The surface this nanobody covers belongs to a Panacea domain-containing protein from Demequina. It is mostly helical, with short stretches of loop, and it mixes aromatic and aliphatic side chains with charged ones.

Target sequence: MTDARDFDVAQRIYQKLGWVDSWKLQKLTYYAQAWSLAWTGRPIFADRLEAWADGPVAPTLFRVNKYGRDHIHDTRLPDADISRLEPNALAIVDEVVRFYGEFDKPALVNLTHGERPWRAAYQRGKNSLIESVDMYRFYSELAEIGGAVPSRPAMSVDVVNDDVFDAAFEAELPRWTRTLERLAQ

Starting nanobody (VHH): QVQLQESGGGLVQAGGSLRLSCAASGRLFRNLVMGWFRQAPGKEREFVTAIAGRSGGANYADSVKGRFTISRDNAKNTAYLQMNSLKPEDTAVYYCAGVELLDGRPIPEKDYWGQGTQVTVSS

Structure prediction before any mutation:
Amino acid sequence: MTDARDFDVAQRIYQKLGWVDSWKLQKLTYYAQAWSLAWTGRPIFADRLEAWADGPVAPTLFRVNKYGRDHIHDTRLPDADISRLEPNALAIVDEVVRFYGEFDKPALVNLTHGERPWRAAYQRGKNSLIESVDMYRFYSELAEIGGAVPSRPAMSVDVVNDDVFDAAFEAELPRWTRTLERLAQ
Amino acid sequence: QVQLQESGGGLVQAGGSLRLSCAASGRLFRNLVMGWFRQAPGKEREFVTAIAGRSGGANYADSVKGRFTISRDNAKNTAYLQMNSLKPEDTAVYYCAGVELLDGRPIPEKDYWGQGTQVTVSS
């Protein structure tokens, strides 16, 4: 369970890049979540991502950092707290910034328009939810194929045994009947 | 699309050993939690063991702990079940299964099952 919010990710992006326009901030925030799903199977935040005409948008972040109405070049987001980002999330955000941070806004918009998660959501209607399962599968596949993609950072895989998973697995043995039913479906 | 194929079943005397294999097709094997389930005649299918693709962590049903070991070889897209000290009550059809997890939860449309392989343990 993550306590992190989309604006915590955006705050880290500002910390790394200084000011970027609100639309570029949105795409970088989107890619942080996308690559977290691809590399770890887990989101950084639970906030919604939606398919808007100019690419993916986090509406909560949009309300906090409205385009053109925020303090010009103000890099301090209300309620943001970078300390809510776990070390793996920080590593992911930093790699997303490294890889995508040199793209300008039109390039990021074009890139997301060509990718299945945005396209599938946009076909359902403007501002439709971008499904995490679509992001997970698309960016996982992209990582497997390789090419022009971010590099998985050397995250703290000293959780190598995933002791949280192992402990939860053992503690949840009575729930395995439910997992078995799901696996049989 | 992932397909699973078990092998290694057969007849063995009590106290003996068998090693089951589950070969998976597809590029996303590392994303799968791989598991083994079994169904004895007249009984419901039961969980035996599972191993996570990303962490490699494994868990076992109490009835097989210390006797069975699950492992995986991601280079060969294969999960293994080493069964030692076999008992007649281990007689069952053994099924390999795979599931993708997103945020610790199964993705509903991505359950994969093998056809099953018979294990018979004679006294």

Residues are numbered sequentially along each chain, not by an antibody scheme, and all mutations are in the binder. Every structure and effect on binding here is a model's best guess, not a measurement. Each mutant is built on and compared with the working design, the best one so far, which at first is the starting nanobody.

## Mutant 1: G57K

G57K adds a long, positive side chain to CDR2. The starting nanobody has no reliable placement on the target, so Gly57 has no known partners. The predicted call is no change in binding. Lys57 forms a salt bridge with target Asp166, but that is apparently not enough, and the mutation is not kept.

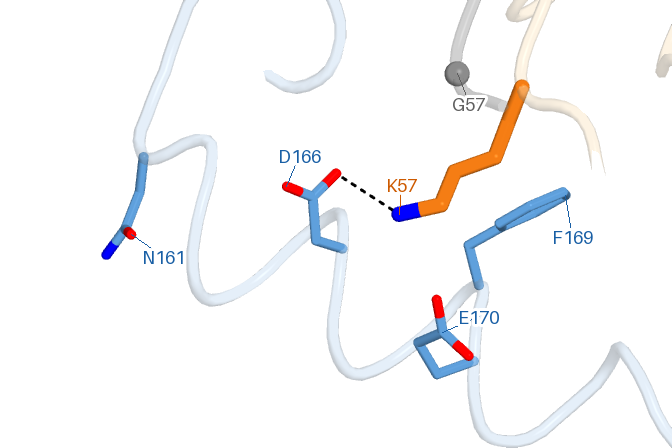
G57K near target Asn161, Asp166, Phe169 and Glu170, with the old side chain gray, the new one orange and target residues blue. Each close-up shows one of several predicted models, with close polar atoms joined by dashes; the text goes by what most predictions agree on, which may be fewer bonds.

## Mutant 2: D103I

D103I swaps a CDR3 acid, also without known partners, for a branched hydrocarbon. Applied to this binder, it is predicted to be detrimental. The placement remains uncertain, so no contact explains the loss, and Asp103 stays.

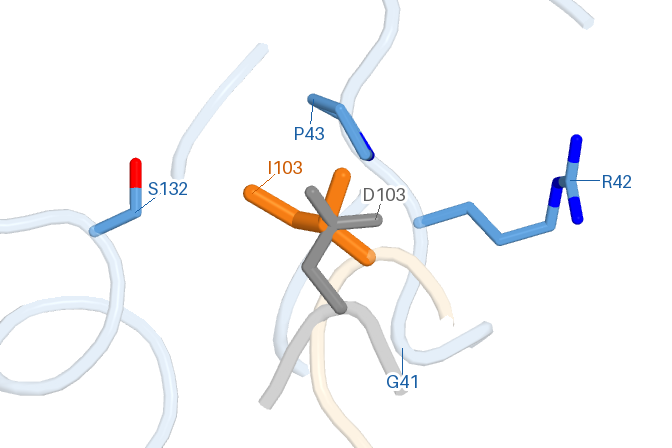
D103I with target Gly41, Arg42, Pro43 and Ser132.

## Mutant 3: L28I and L102E

L28I reshapes a CDR1 leucine and L102E puts a charge on a CDR3 leucine, neither of which has assignable contacts yet. Predicted affinity declines. The model still cannot settle on a placement, and the two effects cannot be separated. Both leucines stay.

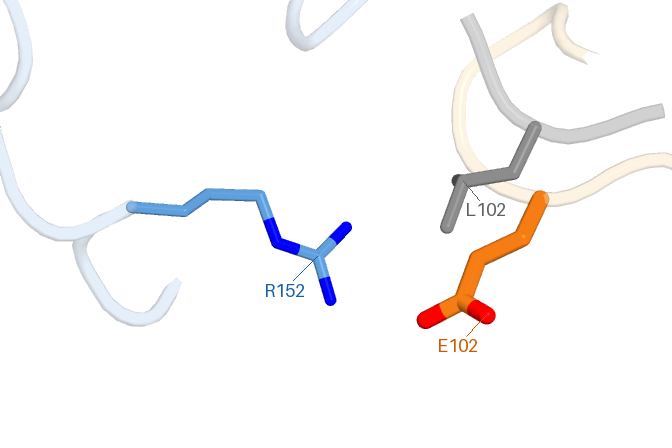
L102E near target Arg152, with the old binder laid onto the new pose.

## Mutant 4: N59K

N59K replaces a short, neutral CDR2 amide, likewise without defined contacts, with a lysine. With it in place, the target is predicted to be engaged better. The binder now has a defined position, with Lys59 lying against target Phe165 and Asp166 and forming a salt bridge to the latter. Lysine probably suits this spot because its stem can cover a ring while its tip reaches an acid. This becomes the working design.

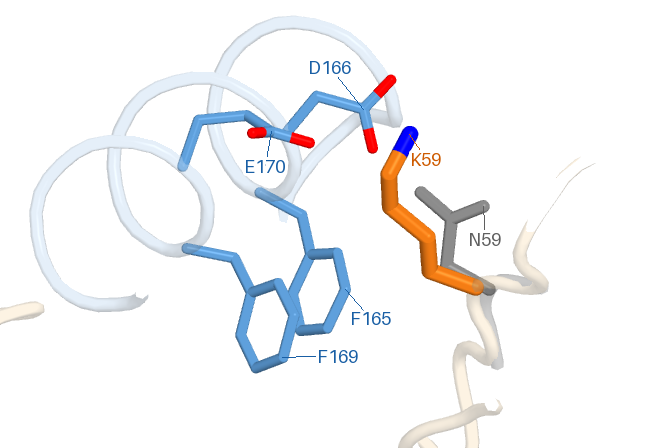
N59K with target Phe165, Asp166, Phe169 and Glu170, the old binder laid onto the new pose.

## Mutant 5: P108L

P108L replaces a CDR3 proline that has no consistent contact with the target. Predicted binding is unaffected. Leu108 makes a backbone hydrogen bond to target Arg175. Elsewhere, binder Arg27 gains contact with target Glu141 while binder Arg45 leaves target Glu181. The changes may simply cancel, and Pro108 stays.

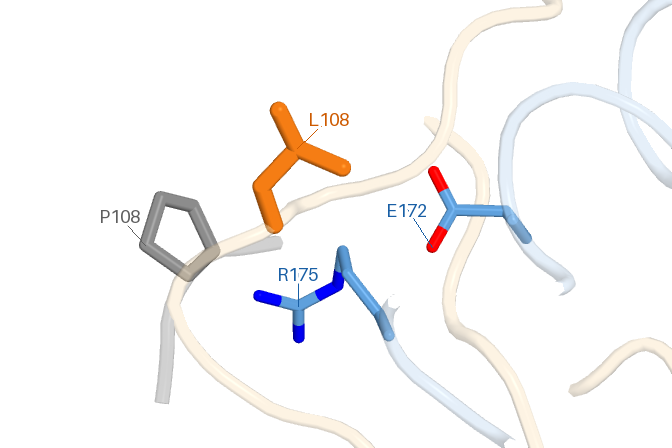
P108L beside target Glu172 and Arg175.

## Mutant 6: P106L and I107L

P106L and I107L change neighbors in CDR3, where Pro106 rests against target Glu172 and Ile107 against target Val133 and Tyr136. The prediction is enhanced binding. Leu106 keeps Glu172 and adds target Trp176, whereas Leu107 only grazes target Val133 and Arg137. Binder Leu101 gains a backbone hydrogen bond to Tyr136, though binder Asn31 loses its bond to that residue. Covering the tryptophan with a leucine is a plausible benefit, but neither mutation is tested alone. Both enter the working design.

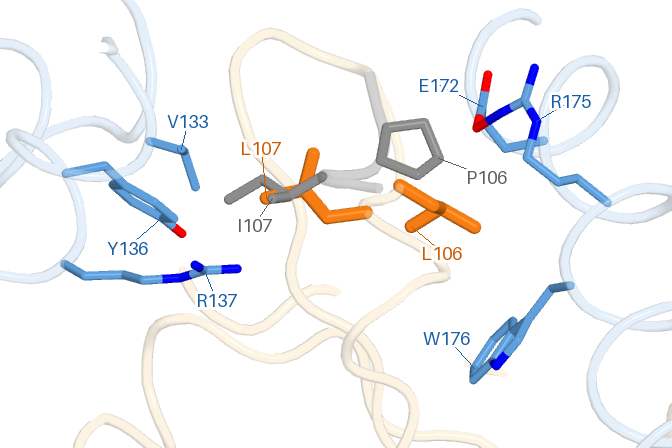
P106L and I107L among target Val133, Tyr136, Arg137, Glu172, Arg175 and Trp176.

## Mutant 7: G57F and L101Y

G57F and L101Y add aromatic rings to CDR2 and CDR3. Gly57 only brushes target Phe165, and Leu101 has its backbone bond to target Tyr136. The pair is predicted to be neutral. Phe57 meets target Val160, Asp162 and Phe165, while Tyr101 keeps the backbone bond and also reaches Phe165. However, binder Asp103 loses its salt bridge to target Arg42, and binder Arg54 its hydrogen bond to the backbone of target Trp39. These losses may offset the added packing, and neither mutation is kept.

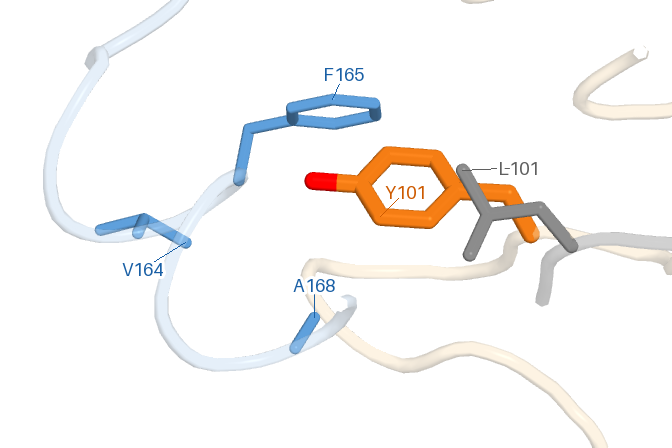
L101Y beside target Val164, Phe165 and Ala168.

## Mutant 8: M34F

M34F enlarges a CDR1 residue that makes no lasting target contact. Predicted affinity falls below that of the working design. Phe34 does not reach the target either, but contacts shift around it: CDR3 gains some, while binder Leu28, Asn31 and Arg54 lose theirs with target Glu141, Ser140 and Ala38, respectively. This position usually faces a nanobody's core, so a rigid ring may displace the loops. Met34 stays.

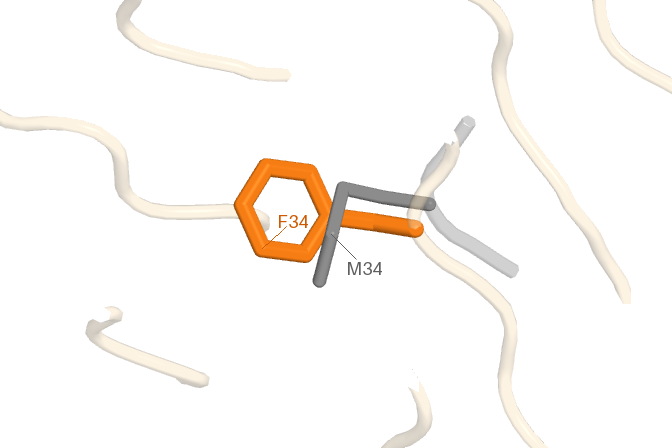
M34F, with no target residue close enough to be drawn.

## Mutant 9: D111E

D111E lengthens a CDR3 acid that touches and hydrogen-bonds to target Thr179. In the model, the target is engaged as well as before. Glu111 lies against target Trp176 instead, and binder Arg45 gains contacts with target Thr177 and Glu181. Keeping the negative charge may be what makes the swap tolerable. With no gain, Asp111 stays.

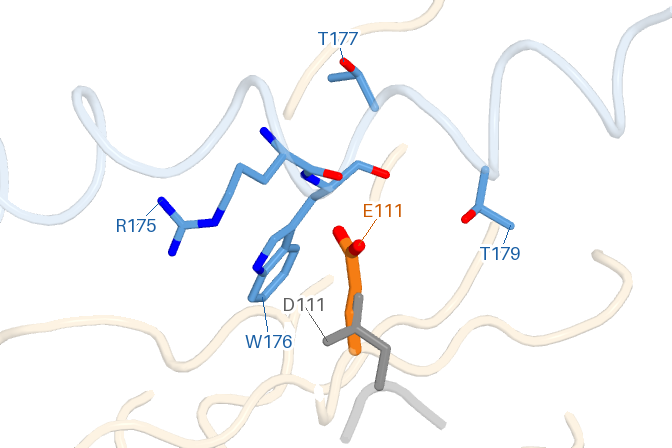
D111E with target Arg175, Trp176, Thr177 and Thr179.

## Mutant 10: V33T and L107F

V33T adds a hydroxyl to CDR1, where Val33 sits against target Trp176, and L107F enlarges the CDR3 residue that skims target Val133 and Arg137. Predicted binding suffers badly, and the binder no longer has a trustworthy placement. A polar group against the tryptophan could be the cause, as could crowding by the new ring. Both mutations are dropped.

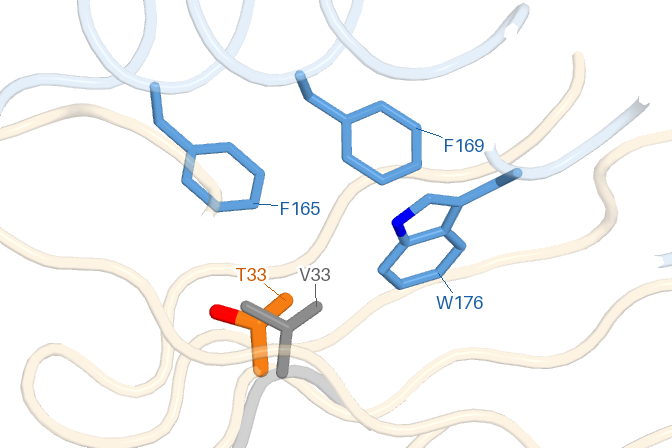
V33T near target Phe165, Phe169 and Trp176.

## Mutant 11: R27K

R27K exchanges one positive side chain for another in CDR1, where Arg27 lies along target Glu141. The predicted call is reduced binding. Lys27 forms a salt bridge with Glu141, and binder Arg105 gains one with target Glu172, but binder Asp103 loses its bridge to target Arg42. The contacts do not clearly explain the decline, and Arg27 stays.

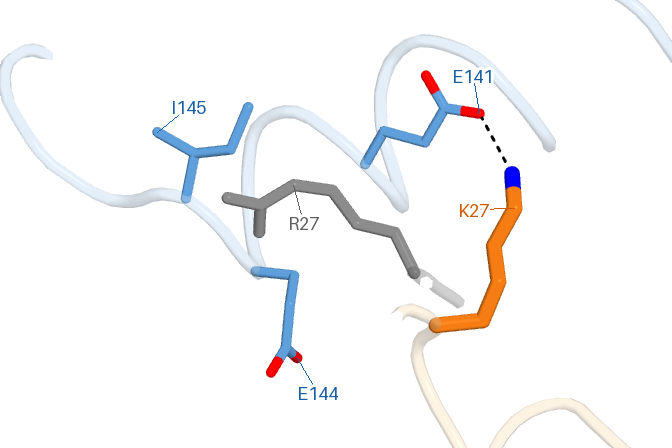
R27K with target Glu141, Glu144 and Ile145.

## Mutant 12: G56R

G56R puts a long, positive side chain on a CDR2 glycine that has no persistent target contact. It is predicted to be beneficial. Arg56 reaches target Val160, with no other contacts gained or lost. No salt bridge appears, so the gain probably comes from the long side chain covering more surface at the edge of the site. Arg56 joins the working design.

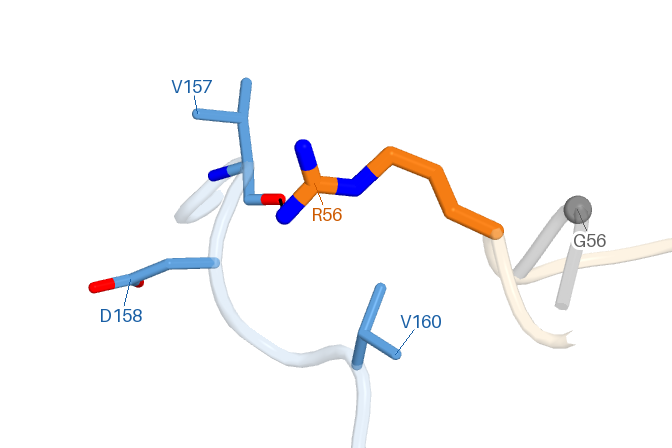
G56R near target Val157, Asp158 and Val160.

## Mutant 13: G57V and L106H

G57V changes the CDR2 glycine that lightly touches target Val160, Asp162 and Phe165, and L106H changes the CDR3 leucine covering target Glu172 and Trp176. Predicted affinity drops steeply, and the placement becomes unreliable. A branched valine may strain the loop, or the more polar histidine may cover the tryptophan poorly. The blame cannot be assigned, and neither is kept.

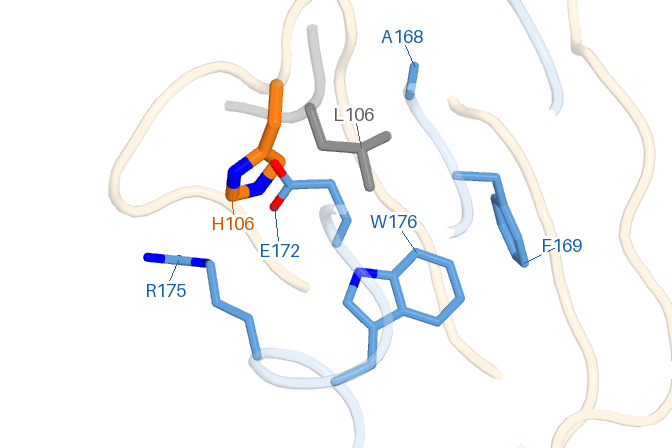
L106H among target Ala168, Phe169, Glu172, Arg175 and Trp176.

## Mutant 14: L101M

L101M puts an unbranched side chain on the CDR3 residue whose backbone bonds to target Tyr136. With it in place, the model has the target engaged better. Met101 preserves that bond and reaches target Phe165, and binder Asp111 gains packing against target Thr179. Flexible methionine probably adapts to the ring without disturbing its neighbors. Tyrosine also reached Phe165, but its pairing with G57F prevents a direct comparison. Met101 is carried forward.

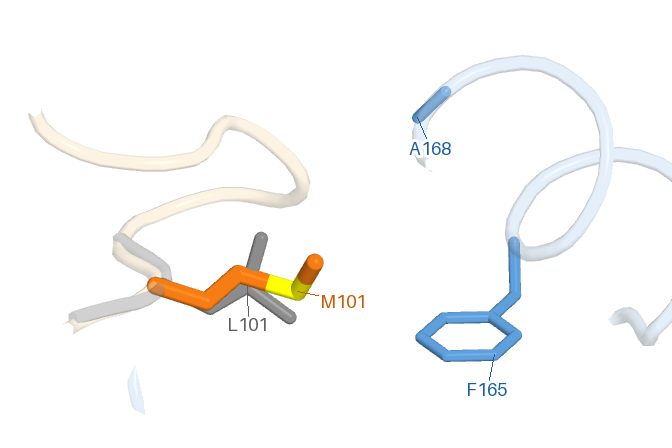
L101M beside target Phe165 and Ala168.

## Mutant 15: K110E and D111I

K110E reverses the charge of a CDR3 residue with no stable target contact. D111I removes the adjacent acid, which now forms a salt bridge with target Arg175 as well as bonding to target Thr179. Predicted binding suffers. Glu110 finds no partner, Ile111 keeps only packing against Thr179, and binder Glu109 loses its salt bridge to target Arg137. These polar losses seem to outweigh a new bridge from binder Arg30 to target Glu144. Both mutations are dropped.

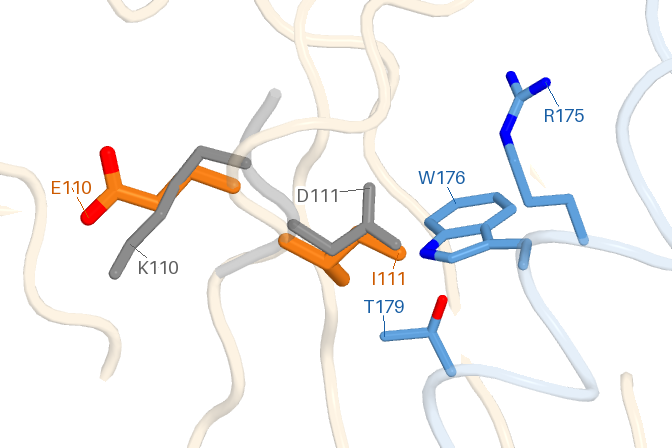
D111I and K110E near target Arg175, Trp176 and Thr179.

## Mutant 16: G57K

G57K returns on the current working design, where Gly57 makes glancing contact with target Asp162 and Phe165. The predicted call is weaker binding. Lys57 bridges to target Asp162 and Asp166 and leans on Phe165, but binder Leu106 loses target Trp176 and binder Glu109 loses target Arg137. The local gain may pull the binder away from its CDR3 contacts, a cost that could not show in the unsettled starting design. Gly57 stays.

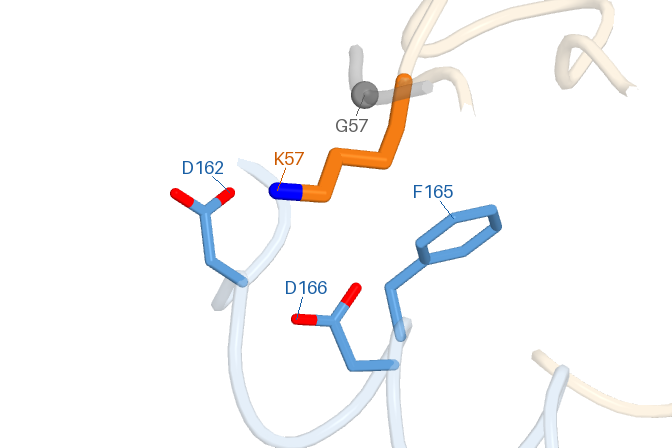
G57K with target Asp162, Phe165 and Asp166.

## Mutant 17: D111I

D111I now comes alone, replacing the acid that pairs with target Arg175 and hydrogen-bonds to target Thr179. It is predicted to be strongly detrimental. Ile111 lies against target Trp176 and Thr179 but can make neither polar interaction. Since glutamate was tolerated, the position appears to need an acid more than added packing. The milder loss alongside K110E might reflect compensation by that nearby acid, though it made no steady contact. Asp111 stays.

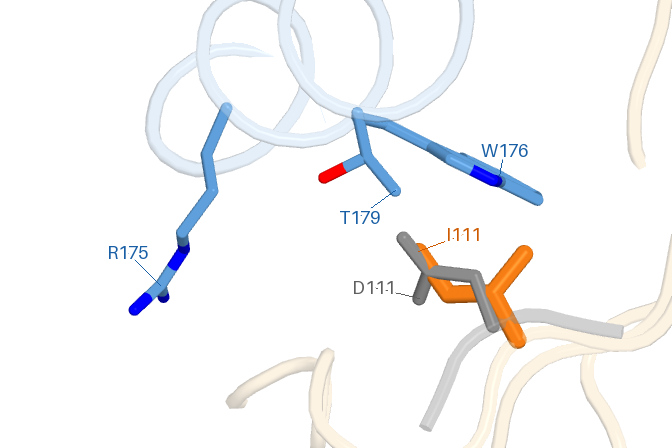
D111I with target Arg175, Trp176 and Thr179.

## Mutant 18: K59N

K59N restores the original CDR2 asparagine. Lys59 by now lies against target Phe169 and Glu170, forming a salt bridge with the latter. Predicted affinity declines sharply. Asn59 touches target Phe165 and hydrogen-bonds to target Asp166, while binder Leu28 and Arg54 lose contact with target Arg137 and Thr40, respectively. As in mutant 4, a short, neutral amide seems a poor substitute for lysine's reach and charge. Lys59 stays.

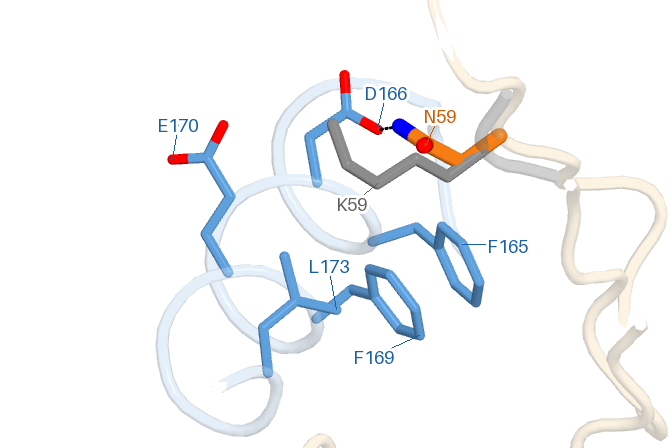
K59N among target Phe165, Asp166, Phe169, Glu170 and Leu173.

## What this target wants

The best design is mutant 14, which carries G56R, N59K, L101M, P106L and I107L. It is predicted to bind far better than the starting nanobody, with moderate confidence in the modelled interface.

Final sequence: QVQLQESGGGLVQAGGSLRLSCAASGRLFRNLVMGWFRQAPGKEREFVTAIAGRSRGAKYADSVKGRFTISRDNAKNTAYLQMNSLKPEDTAVYYCAGVEMLDGRLLPEKDYWGQGTQVTVSS

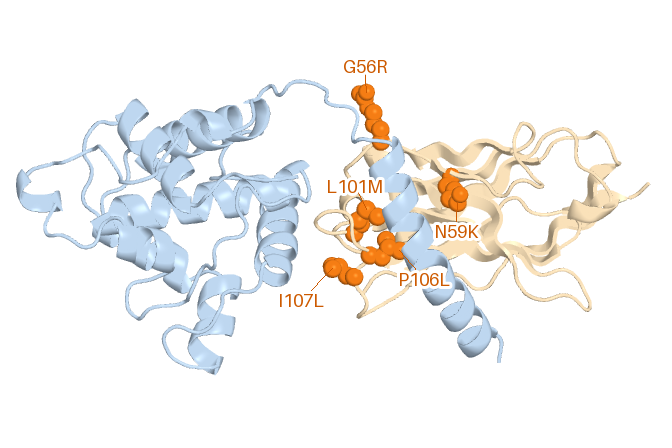
The whole final complex, with the target pale blue, the binder pale orange and side chains that differ from the start as orange spheres.

The predictions favor nonpolar cover for the target's exposed helical face. Binder Val33, Val99 and Leu106 surround target Trp176, and flexible Met101 reaches target Phe165 while its backbone bonds to target Tyr136. The framework shares this job, although its positions were not varied: Phe37, Phe47 and Trp113 together cover target Phe169, Leu173, Trp176, Leu180 and Leu183.

Around that core, the clearest preferences are a lysine at binder position 59, facing target Asp166 or Glu170, and an acid at 111, beside target Arg175 and Thr179. A long arginine at 56 also helps, ending up against target Val157. Binder Asp103 pairs with target Arg42, and binder Glu100 and Glu109 with target Arg137, in salt bridges that look worth preserving.

The predictions argue against a hydrocarbon at binder position 103 or 111, a ring at 34, and lysine in place of Arg27. Polar replacements at 33, 102 and 106 are suspect, though each was tried only in a pair. No side chain tried at 57 improves on glycine, even with new salt bridges, so an added contact is favored only when the rest of the interface holds.